The target was the type I restriction enzyme R protein N terminus (HSDR_N).

Target sequence: MPNDIGILQEMIKDSAKIPDKKQVTLIESKDPKNRKVTISGLPDDAIVIKADEFTPLDTVFECSKGECKCADFIIVANTGKKRVIIYIEMKAAKESEKQIIQQLNGARCFMSYCREIGKSFWQSRDFLTRYQERFVKIIPASIPKKPTRPSEQMGDHDKPDKMLKINTTKNGRLAFNQLAGKPR

Starting binder: SEEEEREREFLREMIRVLEEQLADLIEEARRQAGEGDLEDAIITLKIAIQVANVLAWTIRELAER

Predicted starting complex, target first:
Amino acid sequence: MPNDIGILQEMIKDSAKIPDKKQVTLIESKDPKNRKVTISGLPDDAIVIKADEFTPLDTVFECSKGECKCADFIIVANTGKKRVIIYIEMKAAKESEKQIIQQLNGARCFMSYCREIGKSFWQSRDFLTRYQERFVKIIPASIPKKPTRPSEQMGDHDKPDKMLKINTTKNGRLAFNQLAGKPR
Amino acid sequence: SEEEEREREFLREMIRVLEEQLADLIEEARRQAGEGDLEDAIITLKIAIQVANVLAWTIRELAER
Repeated sequence: MPNDIGILQEMIKDSAKIPDKKQVTLIESKDPKNRKVTISGLPDDAIVIKADEFTPLDTVFECSKGECKCADFIIVANTGKKRVIIYIEMKAAKESEKQIIQQLNGARCFMSYCREIGKSFWQSRDFLTRYQERFVKIIPASIPKKPTRPSEQMGDHDKPDKMLKINTTKNGRLAFNQLAGKPR
Repeated sequence: SEEEEREREFLREMIRVLEEQLADLIEEARRQAGEGDLEDAIITLKIAIQVANVLAWTIRELAER
């Protein structure tokens, strides 16, 4: 039986993943400016999912409550010291905070579906149960005009309405530890 | 071991990115302050503090290896 990330690697199609490397580049698929974010220090035991490729939601659901929205990317990683699921929305256009929260919630729903698939079809009873969730909005290579209040940057960012808001460098770079949070 | 060397390599790569980010932010804050954009300089420095904190605990992880 593969470990939890190994199960995800079997479950998720290659077309919906970014290949594992020490550095991974995220591109919002519908951004006409092709803004890029490069994350360095991704551990070997990780999967990067293009969550916005999840299209079956809009063929079945009414989508009237935002339930058909999804975030751009999901990283599931095991560093040896921390097991984390990182839900990532990349700011591409003027989106309200409510819309971003809806997108992050949609990605959480997608992962809940994956948990049930792993339980039902891989017979993995504890599939992803030891993983902490973190919710992130990445703001591309511009420095925001408003100061980030210290209280907004505290905590575990473990709910969509408590998302981490983080700027890239002007070269579009981030370190994995900025997303994953403090190791235990 | 090979595992320990790989872990140190990941940490060093992150440290390099965080150091570049911190340097860029301090340079930008100096530019903003020199142009009289003082509120922007304050915001840039607050961001630099966040990056410095992540850098510090990443360095501590490396030191524990």

All structures were modelled, and every effect on binding is a prediction rather than a measurement.

## Position 10

The first mutant changed F to I at position 10, in the binder's first helix. The predicted call was much stronger binding, and it became the incumbent. F10 had rested against the target's K22, P43 and D44, whereas I10 sat against G41. The smaller side chain may have fitted this loop more easily, though the contacts alone did not explain so large a gain.

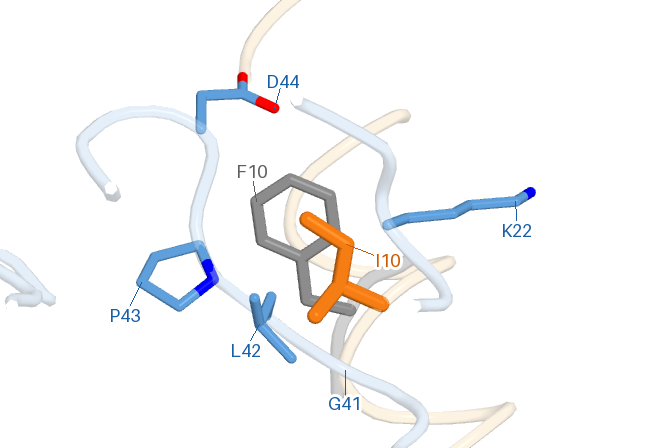
F to I at position 10, with the old side chain gray, the new one orange, and target residues K22 and G41 to D44 blue. Throughout, dashed lines are the polar contacts of just the one model drawn; the text goes by what most predictions agree on, which may be fewer bonds.

## Position 58

Applied to the incumbent, T to K at position 58 was predicted to be highly detrimental to binding. T58, in the second helix, had hydrogen-bonded to the target's N177. The mutant could not be placed reliably on the target, so it is only an inference that lysine was too long for the site.

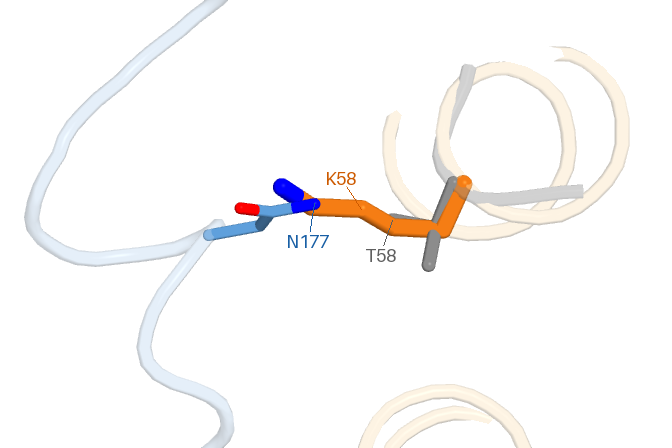
T to K at position 58 near target N177, with the mutant overlaid on the incumbent's pose.

## Position 14

Against the incumbent, the mutant with M to V at position 14 was expected to bind far more weakly. M14 had reached from the first helix to the target's G41, A175, F176 and N177. No trustworthy bound arrangement emerged with valine, whose short, branched, nonpolar side chain probably could neither match that packing nor replace it with hydrogen bonds.

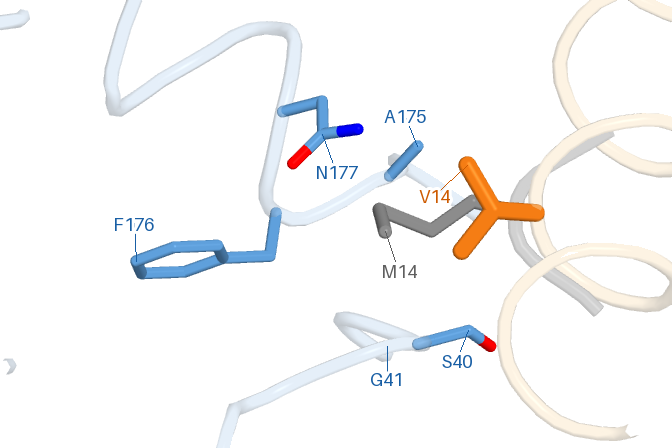
M to V at position 14, with target S40, G41 and A175 to N177.

## Position 61

After E to K at position 61, the modelled interface was less stable. E61, late in the second helix, had only grazed the target's K81, N177 and P183. Lysine put a positive charge beside K81, a likely source of repulsion. Elsewhere, binder R6 neared the like-charged target K22, and new contacts from binder E20 and W57 did not offset the loss.

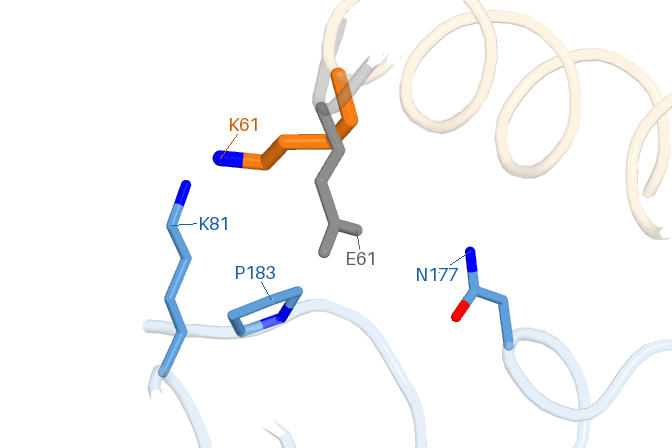
E to K at position 61, with target K81, N177 and P183.

## Position 58 again

For T to Y at position 58, the prediction was sharply reduced binding. The mutant had no dependable placement on the target. As with lysine, a much larger residue had replaced threonine, suggesting that the site beside target N177 needed a small hydrogen-bonding side chain.

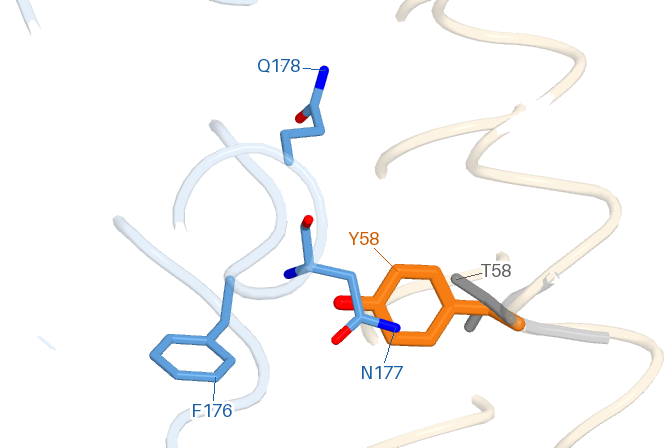
T to Y at position 58, overlaid on the incumbent's pose, with target F176, N177 and Q178.

## Position 43

In this binder, I to D at position 43 was predicted to be neutral for binding. I43, in the second helix, had lain against the target's P147 and R149, while aspartate met P150. This proline-rich loop apparently did not require a hydrophobic partner here.

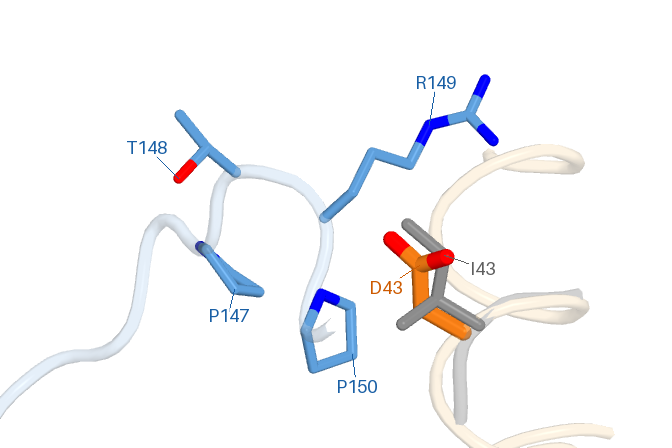
I to D at position 43, with target P147 to P150.

## Positions 10 and 47

The mutant combining I to Y at position 10 with I to R at position 47 was expected to bind about as well as the incumbent. Y10 returned to the target's K22, P43 and D44, adding a hydrogen bond to D44. In the second helix, I47 had only skimmed the target, but R47 lay against its P150 and hydrogen-bonded to its N167. The new bonds brought no net gain, although one mutation could have masked the other.

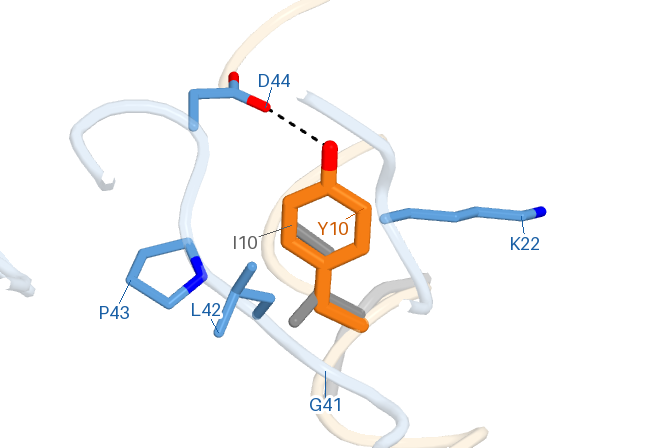
I to Y at position 10, with target K22 and G41 to D44.

## Position 13

With E to H at position 13, the computed interface lost stability. E13, in the first helix, had made only glancing contact with the target's Q23, S40 and R173. Histidine hydrogen-bonded to Q23 and S40, so its contacts did not explain the decline. Losing a negative charge near R173 may have contributed, but that remained uncertain.

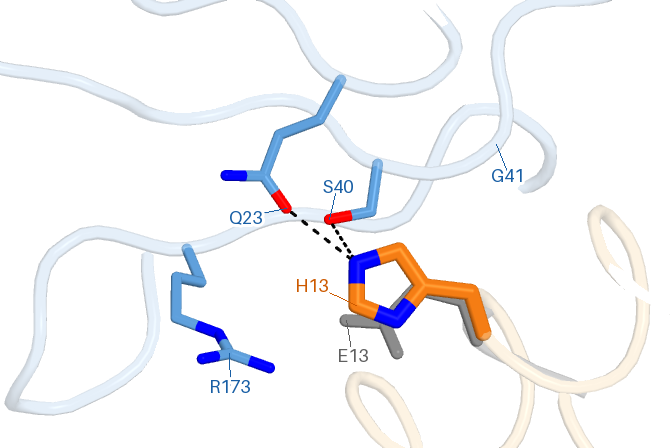
E to H at position 13, with target Q23, S40, G41 and R173.

## Positions 13 and 32

Next came E to Q at position 13 with Q to R at position 32, and the predicted call was essentially unchanged binding. Q13 only brushed the target's K22 and S40. Farther along the first helix, R32 traded glutamine's faint contact with target P147 for a hydrogen bond to the backbone of target K145. Either the charge at position 13 was dispensable or R32 compensated for it.

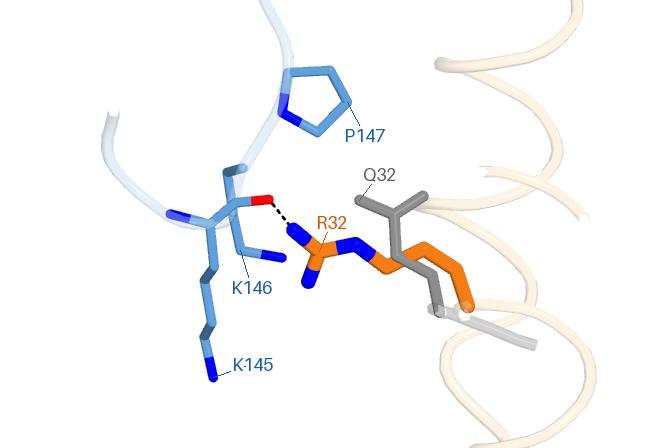
Q to R at position 32, with target K145, K146 and P147.

## Position 57

Applied to the second helix, W to F at position 57 was predicted to leave binding much the same. Both rings leaned on the target's K182 and P183, with phenylalanine touching N177 in place of G181. A smaller aromatic ring seemed sufficient to cover this patch.

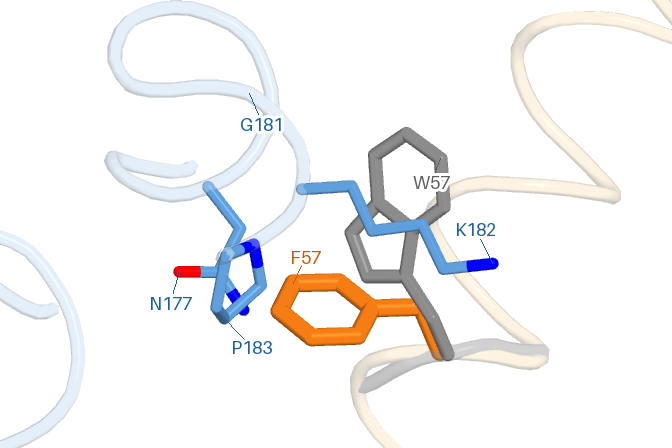
W to F at position 57, with target N177 and G181 to P183.

## Position 9

The mutant with E to L at position 9 roughly matched the incumbent in predicted binding. E9 had formed a salt bridge with the target's K22, which leucine scarcely reached. That pairing probably contributed little, as is common when water competes for charged groups.

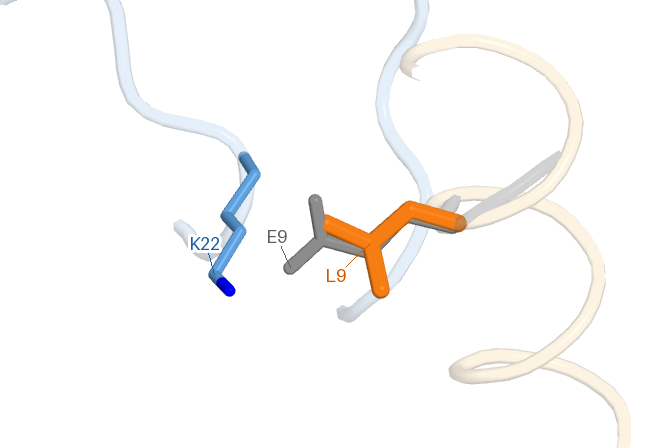
E to L at position 9, with target K22.

## Positions 20 and 21

After E to Y at position 20 and Q to T at position 21, the modelled interface was about as stable as before. E20 had hydrogen-bonded to target N171 and paired with target R173, and Q21 had hydrogen-bonded to the target's Q178 and N167 backbone. Their replacements in the first helix hardly met the target. New contacts from binder L25, I47 and Q50 may have made up the difference.

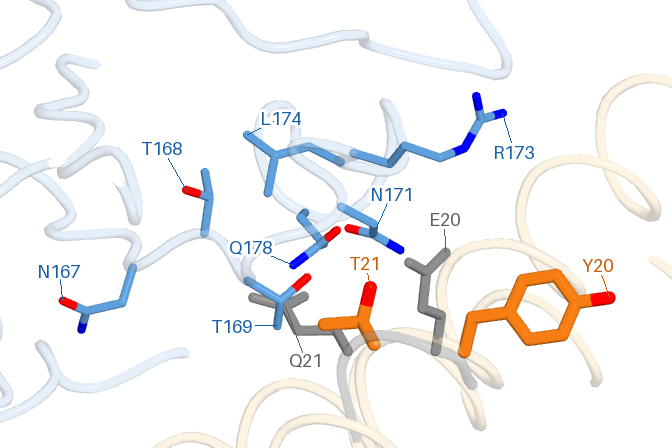
E to Y at position 20 and Q to T at position 21, with target residues including N167, T169, N171, R173 and Q178.

## Position 14 again

For M to S at position 14, the predicted call was reduced binding. Serine only just reached the target's S40, G41 and A175, giving up methionine's packing. The loss was milder than with valine, perhaps because a small polar group suited the nearby target backbone better than a branched hydrocarbon did.

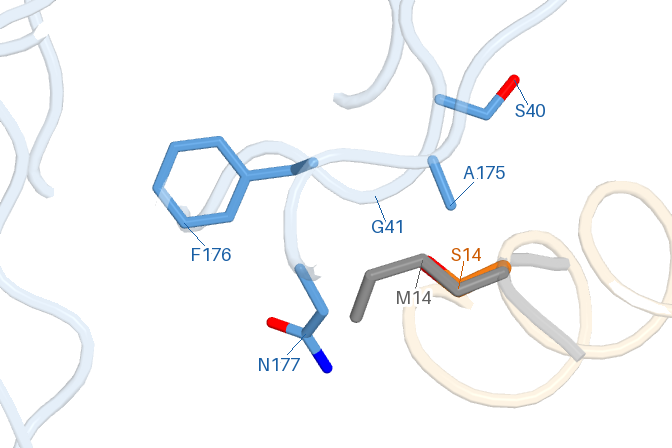
M to S at position 14, with target S40, G41 and A175 to N177.

## Position 24

Applied to the incumbent, D to E at position 24 was predicted to benefit binding, and it was carried forward alongside I10. Both acids touched the target's K170 and hydrogen-bonded to its backbone, but glutamate also lay against target T169. Its extra methylene probably let the first helix reach this loop more comfortably.

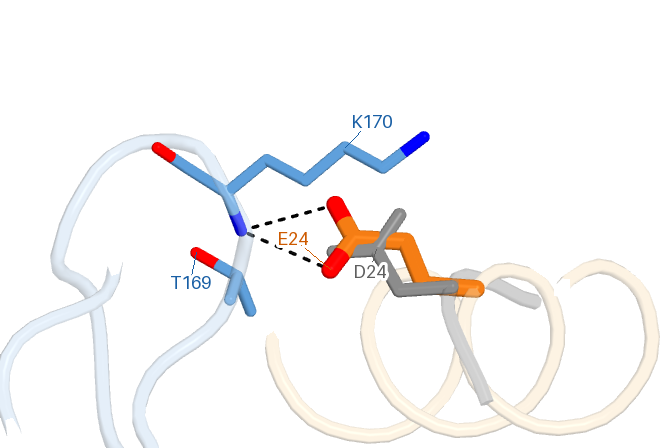
D to E at position 24, with target T169 and K170.

## Position 61 again

Set against the new incumbent, the mutant with E to W at position 61 was expected to bind about equally. E61 had hydrogen-bonded to target N177 in that design, whereas tryptophan rested on the target's T79 and K81. Tolerance of this large neutral residue suggested that lysine's earlier penalty came from its positive charge.

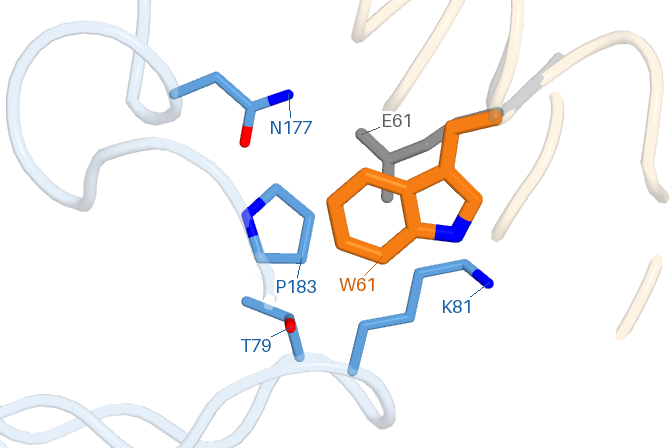
E to W at position 61, with target T79, K81, N177 and P183.

## Positions 6 and 14

After R to F at position 6 and M to N at position 14, the modelled interface was more stable, and both mutations were kept. F6 gave up arginine's salt bridge to target D44 but removed a positive charge near target K22. N14 still packed against the target's A175 and N177 and added hydrogen bonds to the backbone of G41, F176 and N177. Its amide, both donor and acceptor, plausibly supplied what valine and serine could not.

Nearby, binder I10 and E13 gained packing, while binder E20 and Q21 lost contacts around target T169. Neither mutation was tested alone, so the gain belonged to the pair.

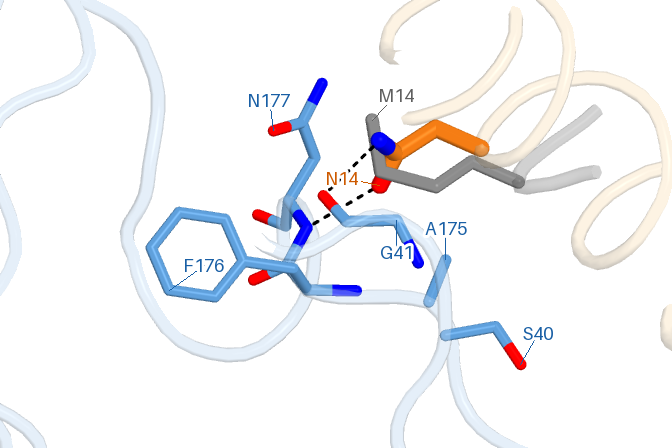
M to N at position 14, with target S40, G41 and A175 to N177.

## What the predictions favored

Best design overall: SEEEEFEREILRENIRVLEEQLAELIEEARRQAGEGDLEDAIITLKIAIQVANVLAWTIRELAER

It carried R to F at position 6, F to I at position 10, M to N at position 14 and D to E at position 24. It was predicted to bind far better than the starting binder, with a confidently modelled interface.

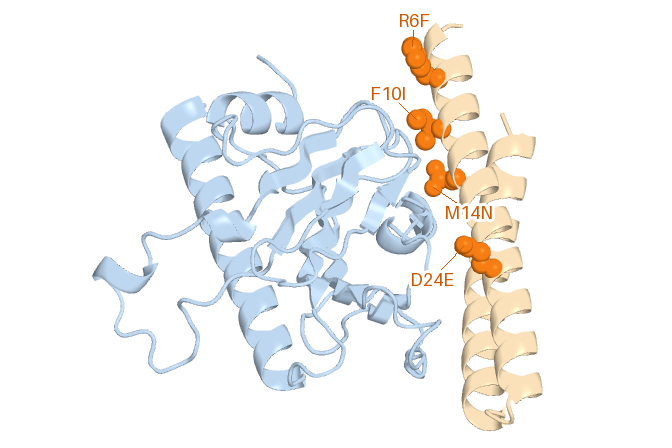
The whole final complex, with the target pale blue, the binder pale orange and side chains that differ from the start as orange spheres.

The predictions favored an interface centered on the target's R173 to Q178, with binder positions 14 and 58 the most sensitive of those tested. Position 58 did best with a small threonine hydrogen-bonded to target N177. Position 14 suited methionine for packing or, alongside F6, asparagine for bonding to the target backbone. Isoleucine was preferred to phenylalanine at position 10, and glutamate to aspartate at position 24. Binder V17, L18 and V54 supplied hydrophobic packing at the center but were never varied.

The predictions disfavored lysine or tyrosine at position 58, valine or serine at 14, histidine at 13, and a positive charge at 61 beside target K81. Binder positions 9, 43 and 57 accepted the replacements tried, and additional hydrogen bonds did not by themselves ensure better predicted binding.